# Designing a minibinder against a DUF2789 protein

The starting design is an 88-residue helical minibinder that sits with its second and third helices against the target, a DUF2789 domain-containing protein from Pseudomonadota. Every structure and binding effect described here is inferred by computation, and none has been measured.

Target sequence: MELPLHSMGNLFAQLGLPSDEAAIDGFIAAHAPLSDGMPLASAPFWSPAQARFLREEILEDADWAEVIDQLNVRLHS

Starting design: DEEEFDEEEEELLELFYSSGSREQVIRIIYRRIRRYKRILKELRRILERYENGSMSREEYKATLLERLAAQRSIRRLKRIIAIILAAD

Predicted starting complex, target first:
Amino acid sequence: MELPLHSMGNLFAQLGLPSDEAAIDGFIAAHAPLSDGMPLASAPFWSPAQARFLREEILEDADWAEVIDQLNVRLHS
Amino acid sequence: DEEEFDEEEEELLELFYSSGSREQVIRIIYRRIRRYKRILKELRRILERYENGSMSREEYKATLLERLAAQRSIRRLKRIIAIILAAD
């Protein structure tokens, strides 16, 4: 198993959220599924700073893009 | 598996050790990374269709999974660059 620099735990910590596996699972359970047609960064539960971070990292295909796509899949279940 | 080299990684390492040319193999790797980055841009453009209702949730998720595969490939290729640069 590879240890990525940009793990899901690290993403949640970057967003200022509890970042252990149980907290991540609980977050996803509480908010999935997002409304049909709703992009990840448009969800109403993000702060303005969180939404901006997600939007910019997605648009730039930056280092966080992979784990953000993973979160996006999980929230659109 | 993330712990083992996949077929592409093994191919590139074998090419490095057989050719002795760090620069040749790195050039090949960057060309492959550039191709994957073009794929990612195309898929991102396709994902924009979700906001305007032109794409189903199932199609959206499938496209995200395609992006994840390309992103994994880029990450694995960058790992090979690091190995080659560190080799004696």

From binder helix 2, R44 reaches target L59 and D61, while Y50 and E51 lie against the target loop around G37 and P39. From helix 3, R57 meets the same loop, and Y60, K61, L64, L65 and L68 cover the target helix running from E66 to H76. Binder R67, Q71 and R75 make polar contacts with the acidic patch formed by target D61, E66 and D69.

Each round is compared with the reference, the best design so far. All replacements are in the binder, and residues belong to the binder unless identified as the target's.

1. How does the starting design respond to E2→Y/E3→Q/R57→I/R67→E? It ranks far lower, with no reliable pose. In the reference, R57 hydrogen-bonds to the backbone of target L34, which an isoleucine side chain cannot do. R67 forms salt bridges with target D61 and D69, so glutamate there would plausibly turn attraction into repulsion.

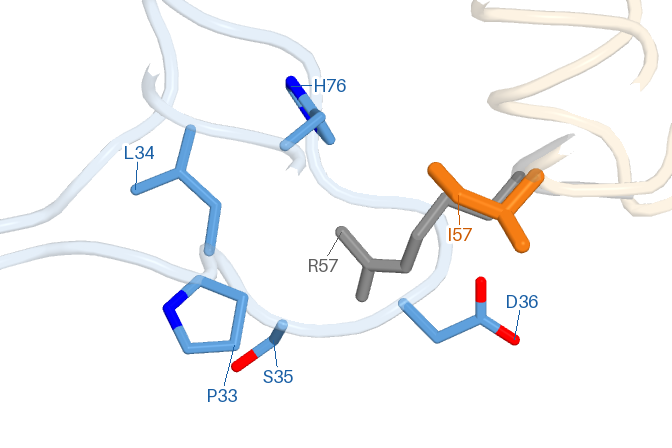
R57→I overlaid on the reference pose near target L34 and D36, with the old side chain gray, the new one orange and target residues blue. These views use one predicted model apiece and draw its polar contacts as dashes; the text goes by what most predictions agree on, which may be fewer bonds.

2. What follows from E2→D/R44→D/E51→D/R67→F? The calculation strongly disfavors the set and cannot settle on a pose. Both R44 and R67 pair with target D61 in the reference. Removing their positive charges while adding an aspartate nearby probably suits this acidic surface poorly.

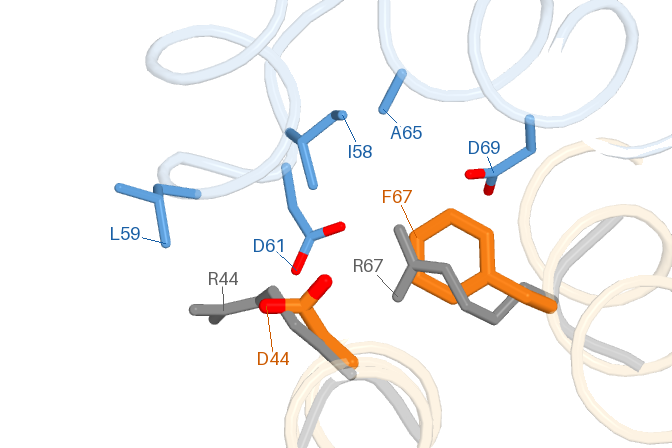
R44→D and R67→F overlaid on the reference pose near target L59, D61 and D69.

3. Where does E3→F/K61→R/L64→I/R67→F rank? It falls far below the reference, and its placement is uncertain. The R67 salt bridges are again impossible, and isoleucine, which branches close to the backbone, may fit target N72 and V73 differently from L64. The arginine at 61, where lysine rests on target H76, cannot be judged separately.

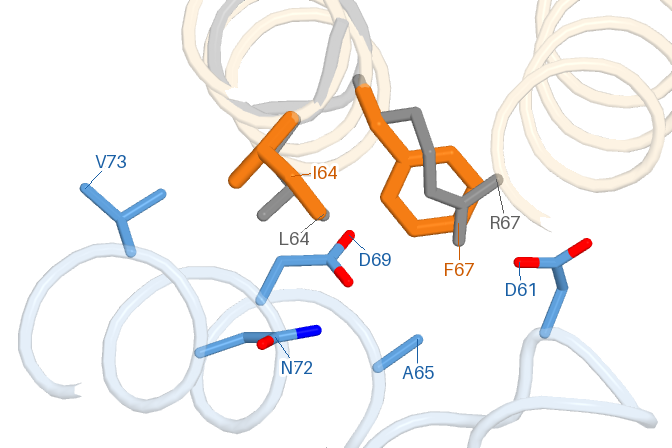
R67→F and L64→I overlaid on the reference pose near target D69, N72 and V73.

4. What happens with E3→H/R57→E/L65→F/R67→E? The variant is heavily disfavored and has no dependable pose. Two arginines that bond to the target become acids, a likely mismatch for backbone carbonyls and aspartates. Phenylalanine also adds bulk where L65 meets target V73, with unknown effect.

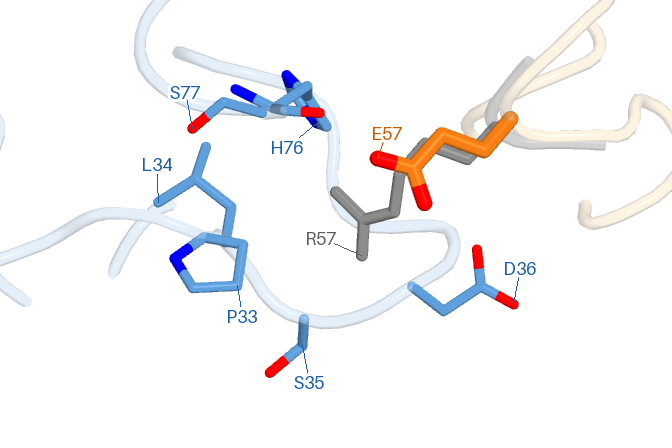
R57→E overlaid on the reference pose near target L34, D36 and H76.

5. How does K41→R/E51→A, in helix 2, compare? It ranks about level, and the reference stays. Arginine only grazes target D61, as lysine does. Alanine keeps the contact that E51 makes with target P39, suggesting that the acidic tip contributes little.

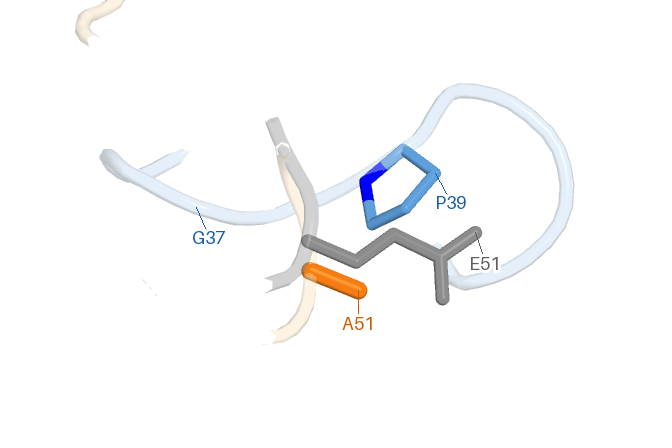
E51→A beside target G37 and P39.

6. What does the calculation make of R44→L/K61→I? It favors the pair, which becomes the reference. L44 gives up the hydrogen bond to the backbone of target L59 and the salt bridge to target D61, but lies against both target I58 and L59. I61 keeps the contact with target H76, while R67 loses its bridge to target D61. Better nonpolar packing may outweigh the lost polar bonds, though neither replacement is tested alone.

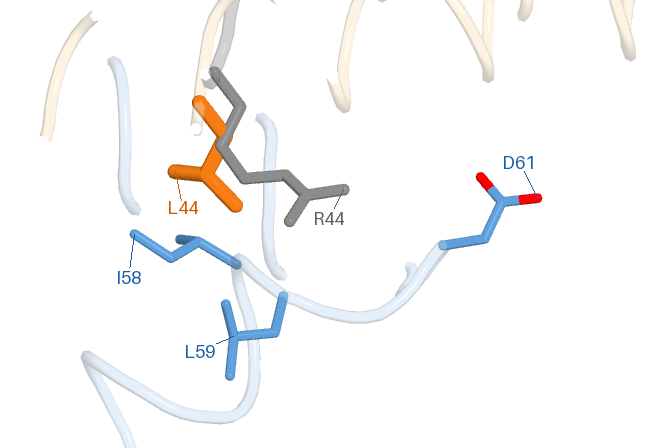
R44→L beside target I58, L59 and D61.

7. How does L64→Q/L65→I/R75→F/A82→V, all in helix 3, fare? It ranks much lower, without a trustworthy pose. Glutamine puts a polar group where L64 covers target N72 and V73, and phenylalanine cannot reproduce the salt bridge from R75 to target E66. Either could be costly, as could reshaping L65 beside target V73.

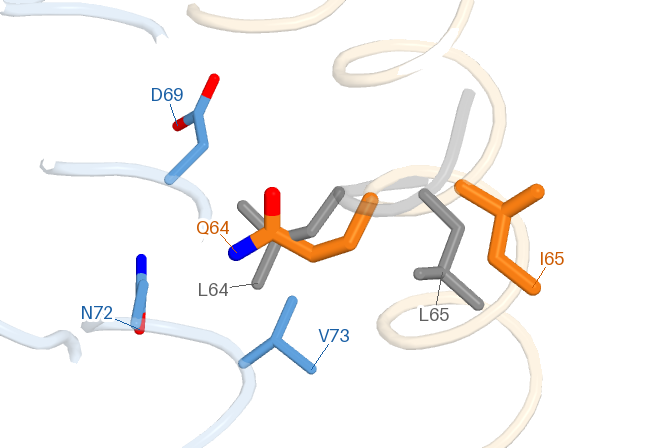
L64→Q and L65→I overlaid on the reference pose near target N72 and V73.

8. What is the effect of E2→R/Y50→V/R67→P/L68→E? The ranking drops steeply, and no clear pose emerges. Valine lacks the ring and hydroxyl with which Y50 engages target G37, M38 and H76. Proline removes the bridge to target D69 and may distort helix 3. Glutamate at 68 would bring negative charge to where leucine rests on target E66, D69 and Q70.

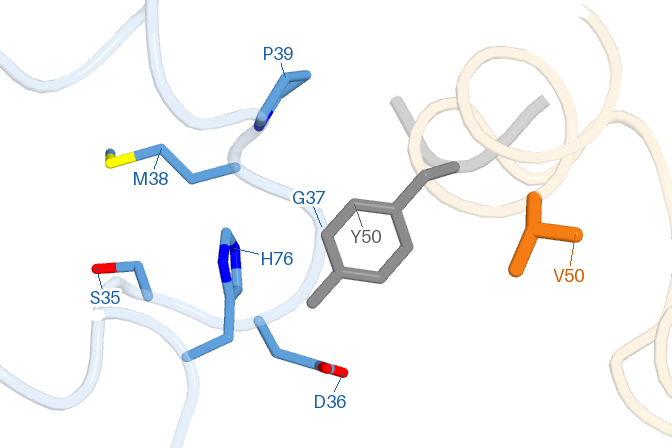
Y50→V overlaid on the reference pose near target G37, M38 and H76.

9. Where does Y50→A/Q71→Y leave the design? It ranks far lower. A50 only brushes target G37, losing the backbone hydrogen bond there and the packing on target M38 and H76. Y71 keeps glutamine's contacts with target E66 and D69 and adds target A65. Elsewhere, R57 gains contact with target D36 and L68 leaves target E66. The missing ring at 50 seems the likelier cause, though it is not isolated.

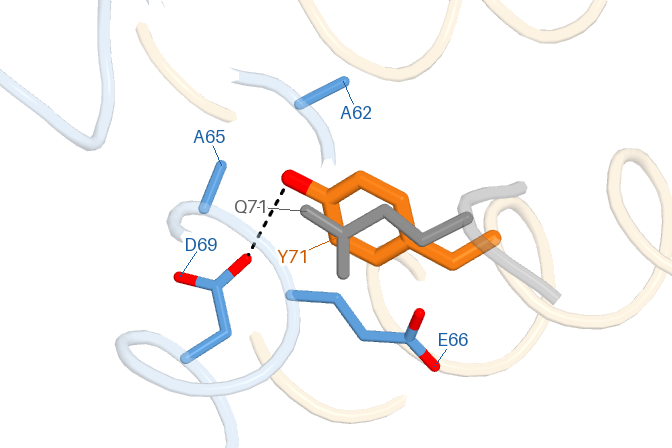
Q71→Y beside target A65, E66 and D69.

10. What comes of Y30→Q/Q71→L/R72→S/L85→R? The set ranks higher and is carried forward. L71 surrenders the hydrogen bond to target D69 but extends its packing from target E66 to D61 and A65. S72 skims target E66, and positions 30 and 85 have no steady contact. L40 and I74 now touch target D61, and R67 hydrogen-bonds to the backbone of target I58. Leucine may allow a closer fit, but the credit belongs to the whole set.

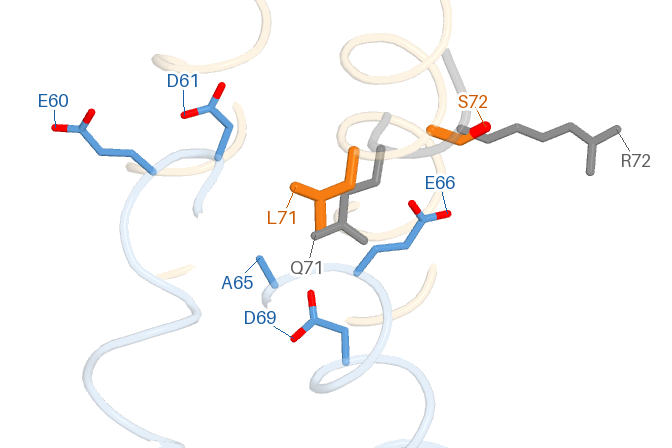
Q71→L and R72→S beside target D61, A65, E66 and D69.

11. How is E3→M/E51→Y rated? The calculation disfavors it. Position 3 stays clear of the target, and Y51 touches target P39 as glutamate does. Y50 exchanges target M38 for D36, while L40 loses target D61 and I61 loses target H76. The larger ring may nudge the binder out of its seat.

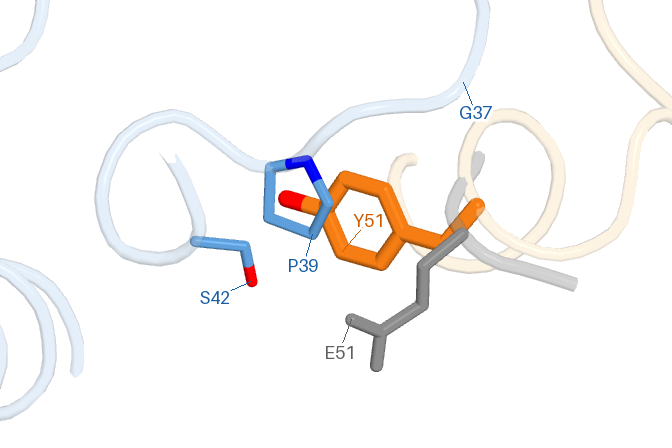
E51→Y beside target G37, P39 and S42.

12. What results from K37→N/E51→Q/L64→R/R67→S? The variant lands far beneath the reference, its pose unresolved. Asparagine and serine cannot maintain the salt bridges from K37 to target D61 and from R67 to target D69. Arginine at 64 also puts a long, charged chain against target N72 and V73, probably a poor substitute for leucine.

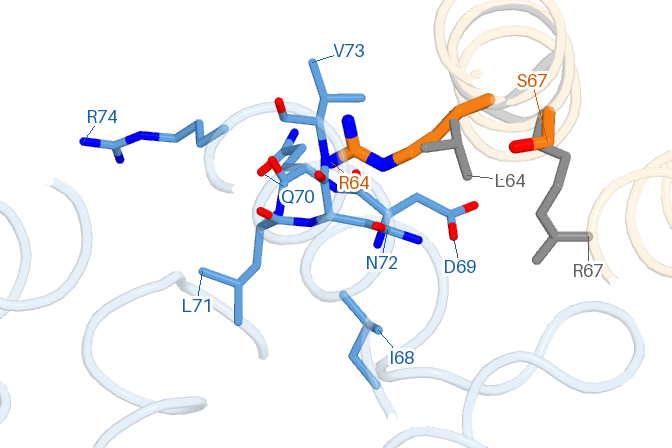
L64→R and R67→S overlaid on the reference pose near target D69, N72 and V73.

13. How does E2→D/L40→A/E51→A/S72→A measure up? It ranks lower. A40 no longer reaches target D61, which also loses its contact with I74 and a salt bridge from K78. A51 still touches target P39, A72 still skims target E66, and position 2 remains free. Contact around target D61 thins, but that alone may not explain the result.

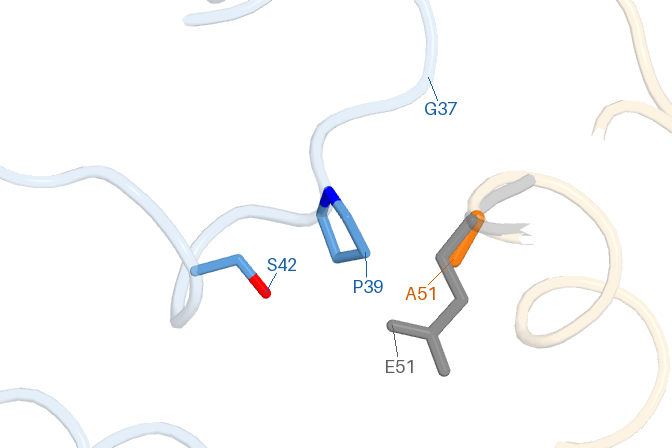
E51→A beside target G37, P39 and S42.

14. What does L44→I/R57→N/I61→F/I74→H do? It is strongly disfavored, and the binder cannot be placed with confidence. In the reference, R57 hydrogen-bonds to the backbone of target L34 and H76 and pairs with target D36. Short, neutral asparagine is unlikely to span these. The other replacements alter side chains resting on target I58, H76 and D61, so the cause may be shared.

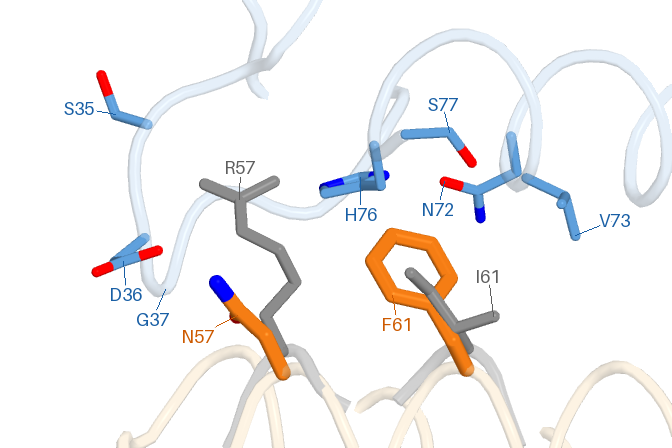
R57→N and I61→F overlaid on the reference pose near target D36, V73 and H76.

15. How does R57→F/R75→Y compare? Its rank is far lower, and no convincing pose appears. The aromatic rings offer bulk but no positive charge, so the salt bridges to target D36 and E66 cannot form. At least one of these arginines appears important.

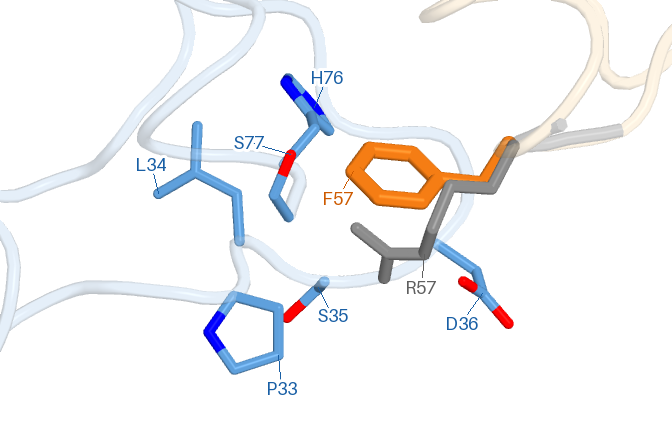
R57→F overlaid on the reference pose near target L34, D36 and H76.

16. What happens under E2→D/E7→A/E51→A/R79→N? The ranking is essentially unchanged, and the reference is retained. Positions 2, 7 and 79 have no steady target contact before or after, and A51 again reaches target P39. This suggests that E2→D and E51→A are not, by themselves, behind the decline in round 13.

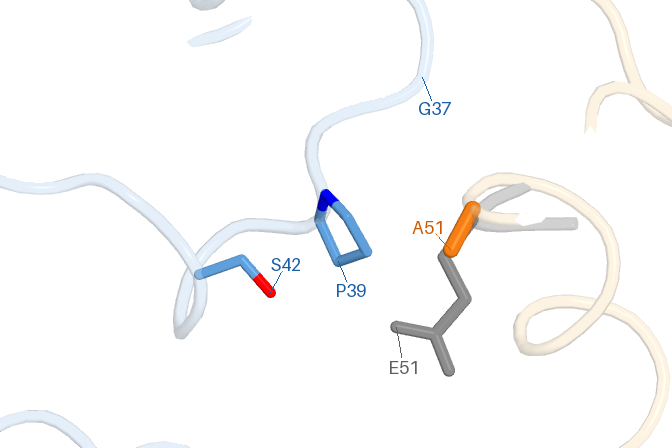
E51→A with target G37, P39 and S42.

17. Where does L40→Y/L64→E/K78→L/R79→Q stand? The calculation disfavors it sharply and yields no firm pose. Glutamate at 64 would set a charge against target V73, near the acidic target D69. Leucine at 78 removes a salt bridge to target D61, and tyrosine at 40 may crowd that same residue.

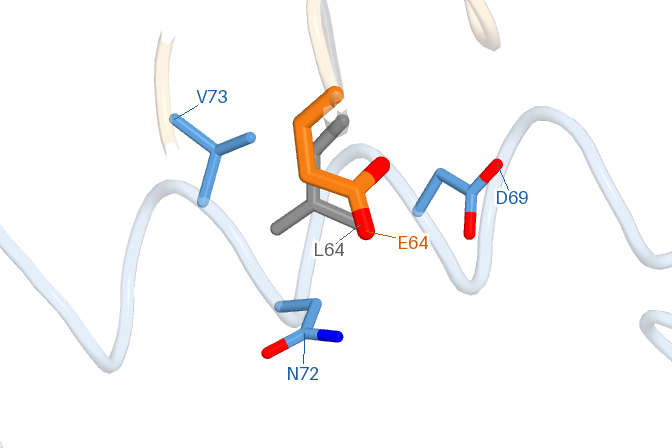
L64→E overlaid on the reference pose near target D69, N72 and V73.

18. What is the outcome of E2→H/E3→Q/L44→N/L71→K? It ranks lower. N44 loses leucine's packing on target I58 and only grazes target L59. K71 leaves target D61 but still touches target A65 and E66, adding hydrogen bonds to the backbone of target I58 and A65 and a salt bridge to target D69. Although Y50, L65 and R67 gain packing, R67 loses its bond to target I58 and Y60 leaves target N72. The new polar bonds apparently do not repay these losses.

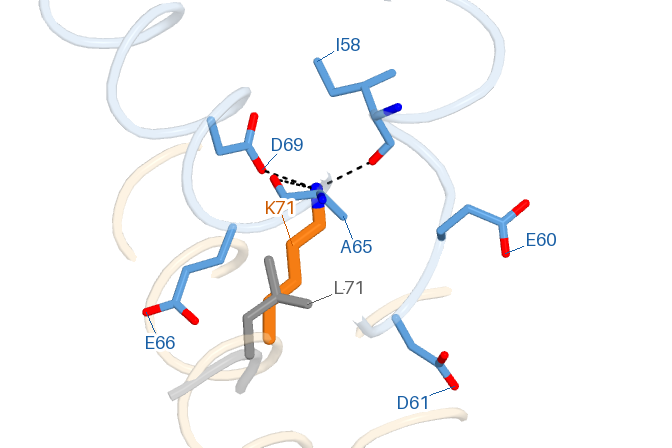
L71→K beside target I58, A65, E66 and D69.

19. How does L40→A/K41→R/L68→I/R79→Y fare? It is favored and becomes the reference. I68 stays on target D69 and Q70 but leaves target E66. A40 and I74 lose target D61, and positions 41 and 79 make no steady contact. Y50 gains target D36, and L64 takes up packing on target D69 as R67 gives it up. These small shifts do not clearly explain the gain. L40→A also appears in round 13, so its effect may depend on the accompanying replacements.

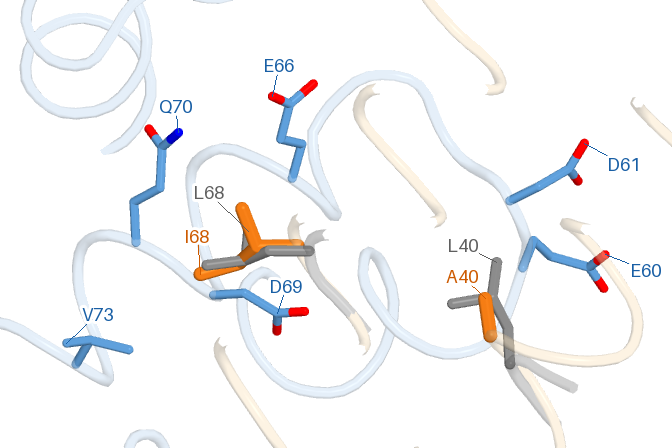
L68→I and L40→A beside target D61, E66, D69 and Q70.

The best design combines the replacements from rounds 6, 10 and 19. It ranks far above the starting design, and its interface is predicted with confidence.

Final design: DEEEFDEEEEELLELFYSSGSREQVIRIIQRRIRRYKRIARELLRILERYENGSMSREEYIATLLERIAALSSIRRLKYIIAIIRAAD

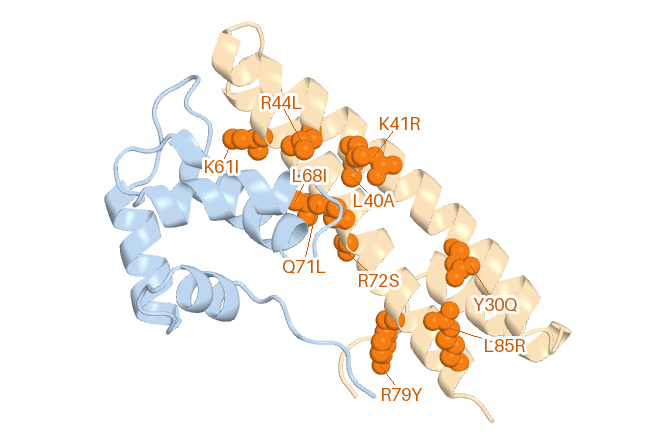
The whole final complex, with the target pale blue, the binder pale orange and side chains that differ from the start shown as orange spheres.

Against this target, the predictions favor positive side chains facing the acidic residues: K37 for target D61, R57 for target D36, R67 for target D69 and R75 for target E66. R57 and R67 also bond to the target's backbone. Every variant replacing any of these ranks far lower, although always with other replacements present.

Between the charges, the predictions favor aliphatic packing: L44 on target I58 and L59, I61 on target H76, L64 on target D69, N72 and V73, I68 on target D69 and Q70, and L71 on target A65 and E66. Shape may matter as well as hydrophobicity, since variants with isoleucine at 44 or 64 fare badly. Y50 supplies a ring and a hydrogen bond to the target loop from D36 to M38, and Y60, never varied, covers target N72 and H76. Position 51 tolerates glutamate or alanine beside target P39.

The calculations argue against removing those positive charges, shrinking Y50, placing tyrosine at 51, or putting polar side chains in place of L44 or L64. They also caution against choosing by polar bonds alone, since the favored designs give some up while keeping or extending nonpolar contact.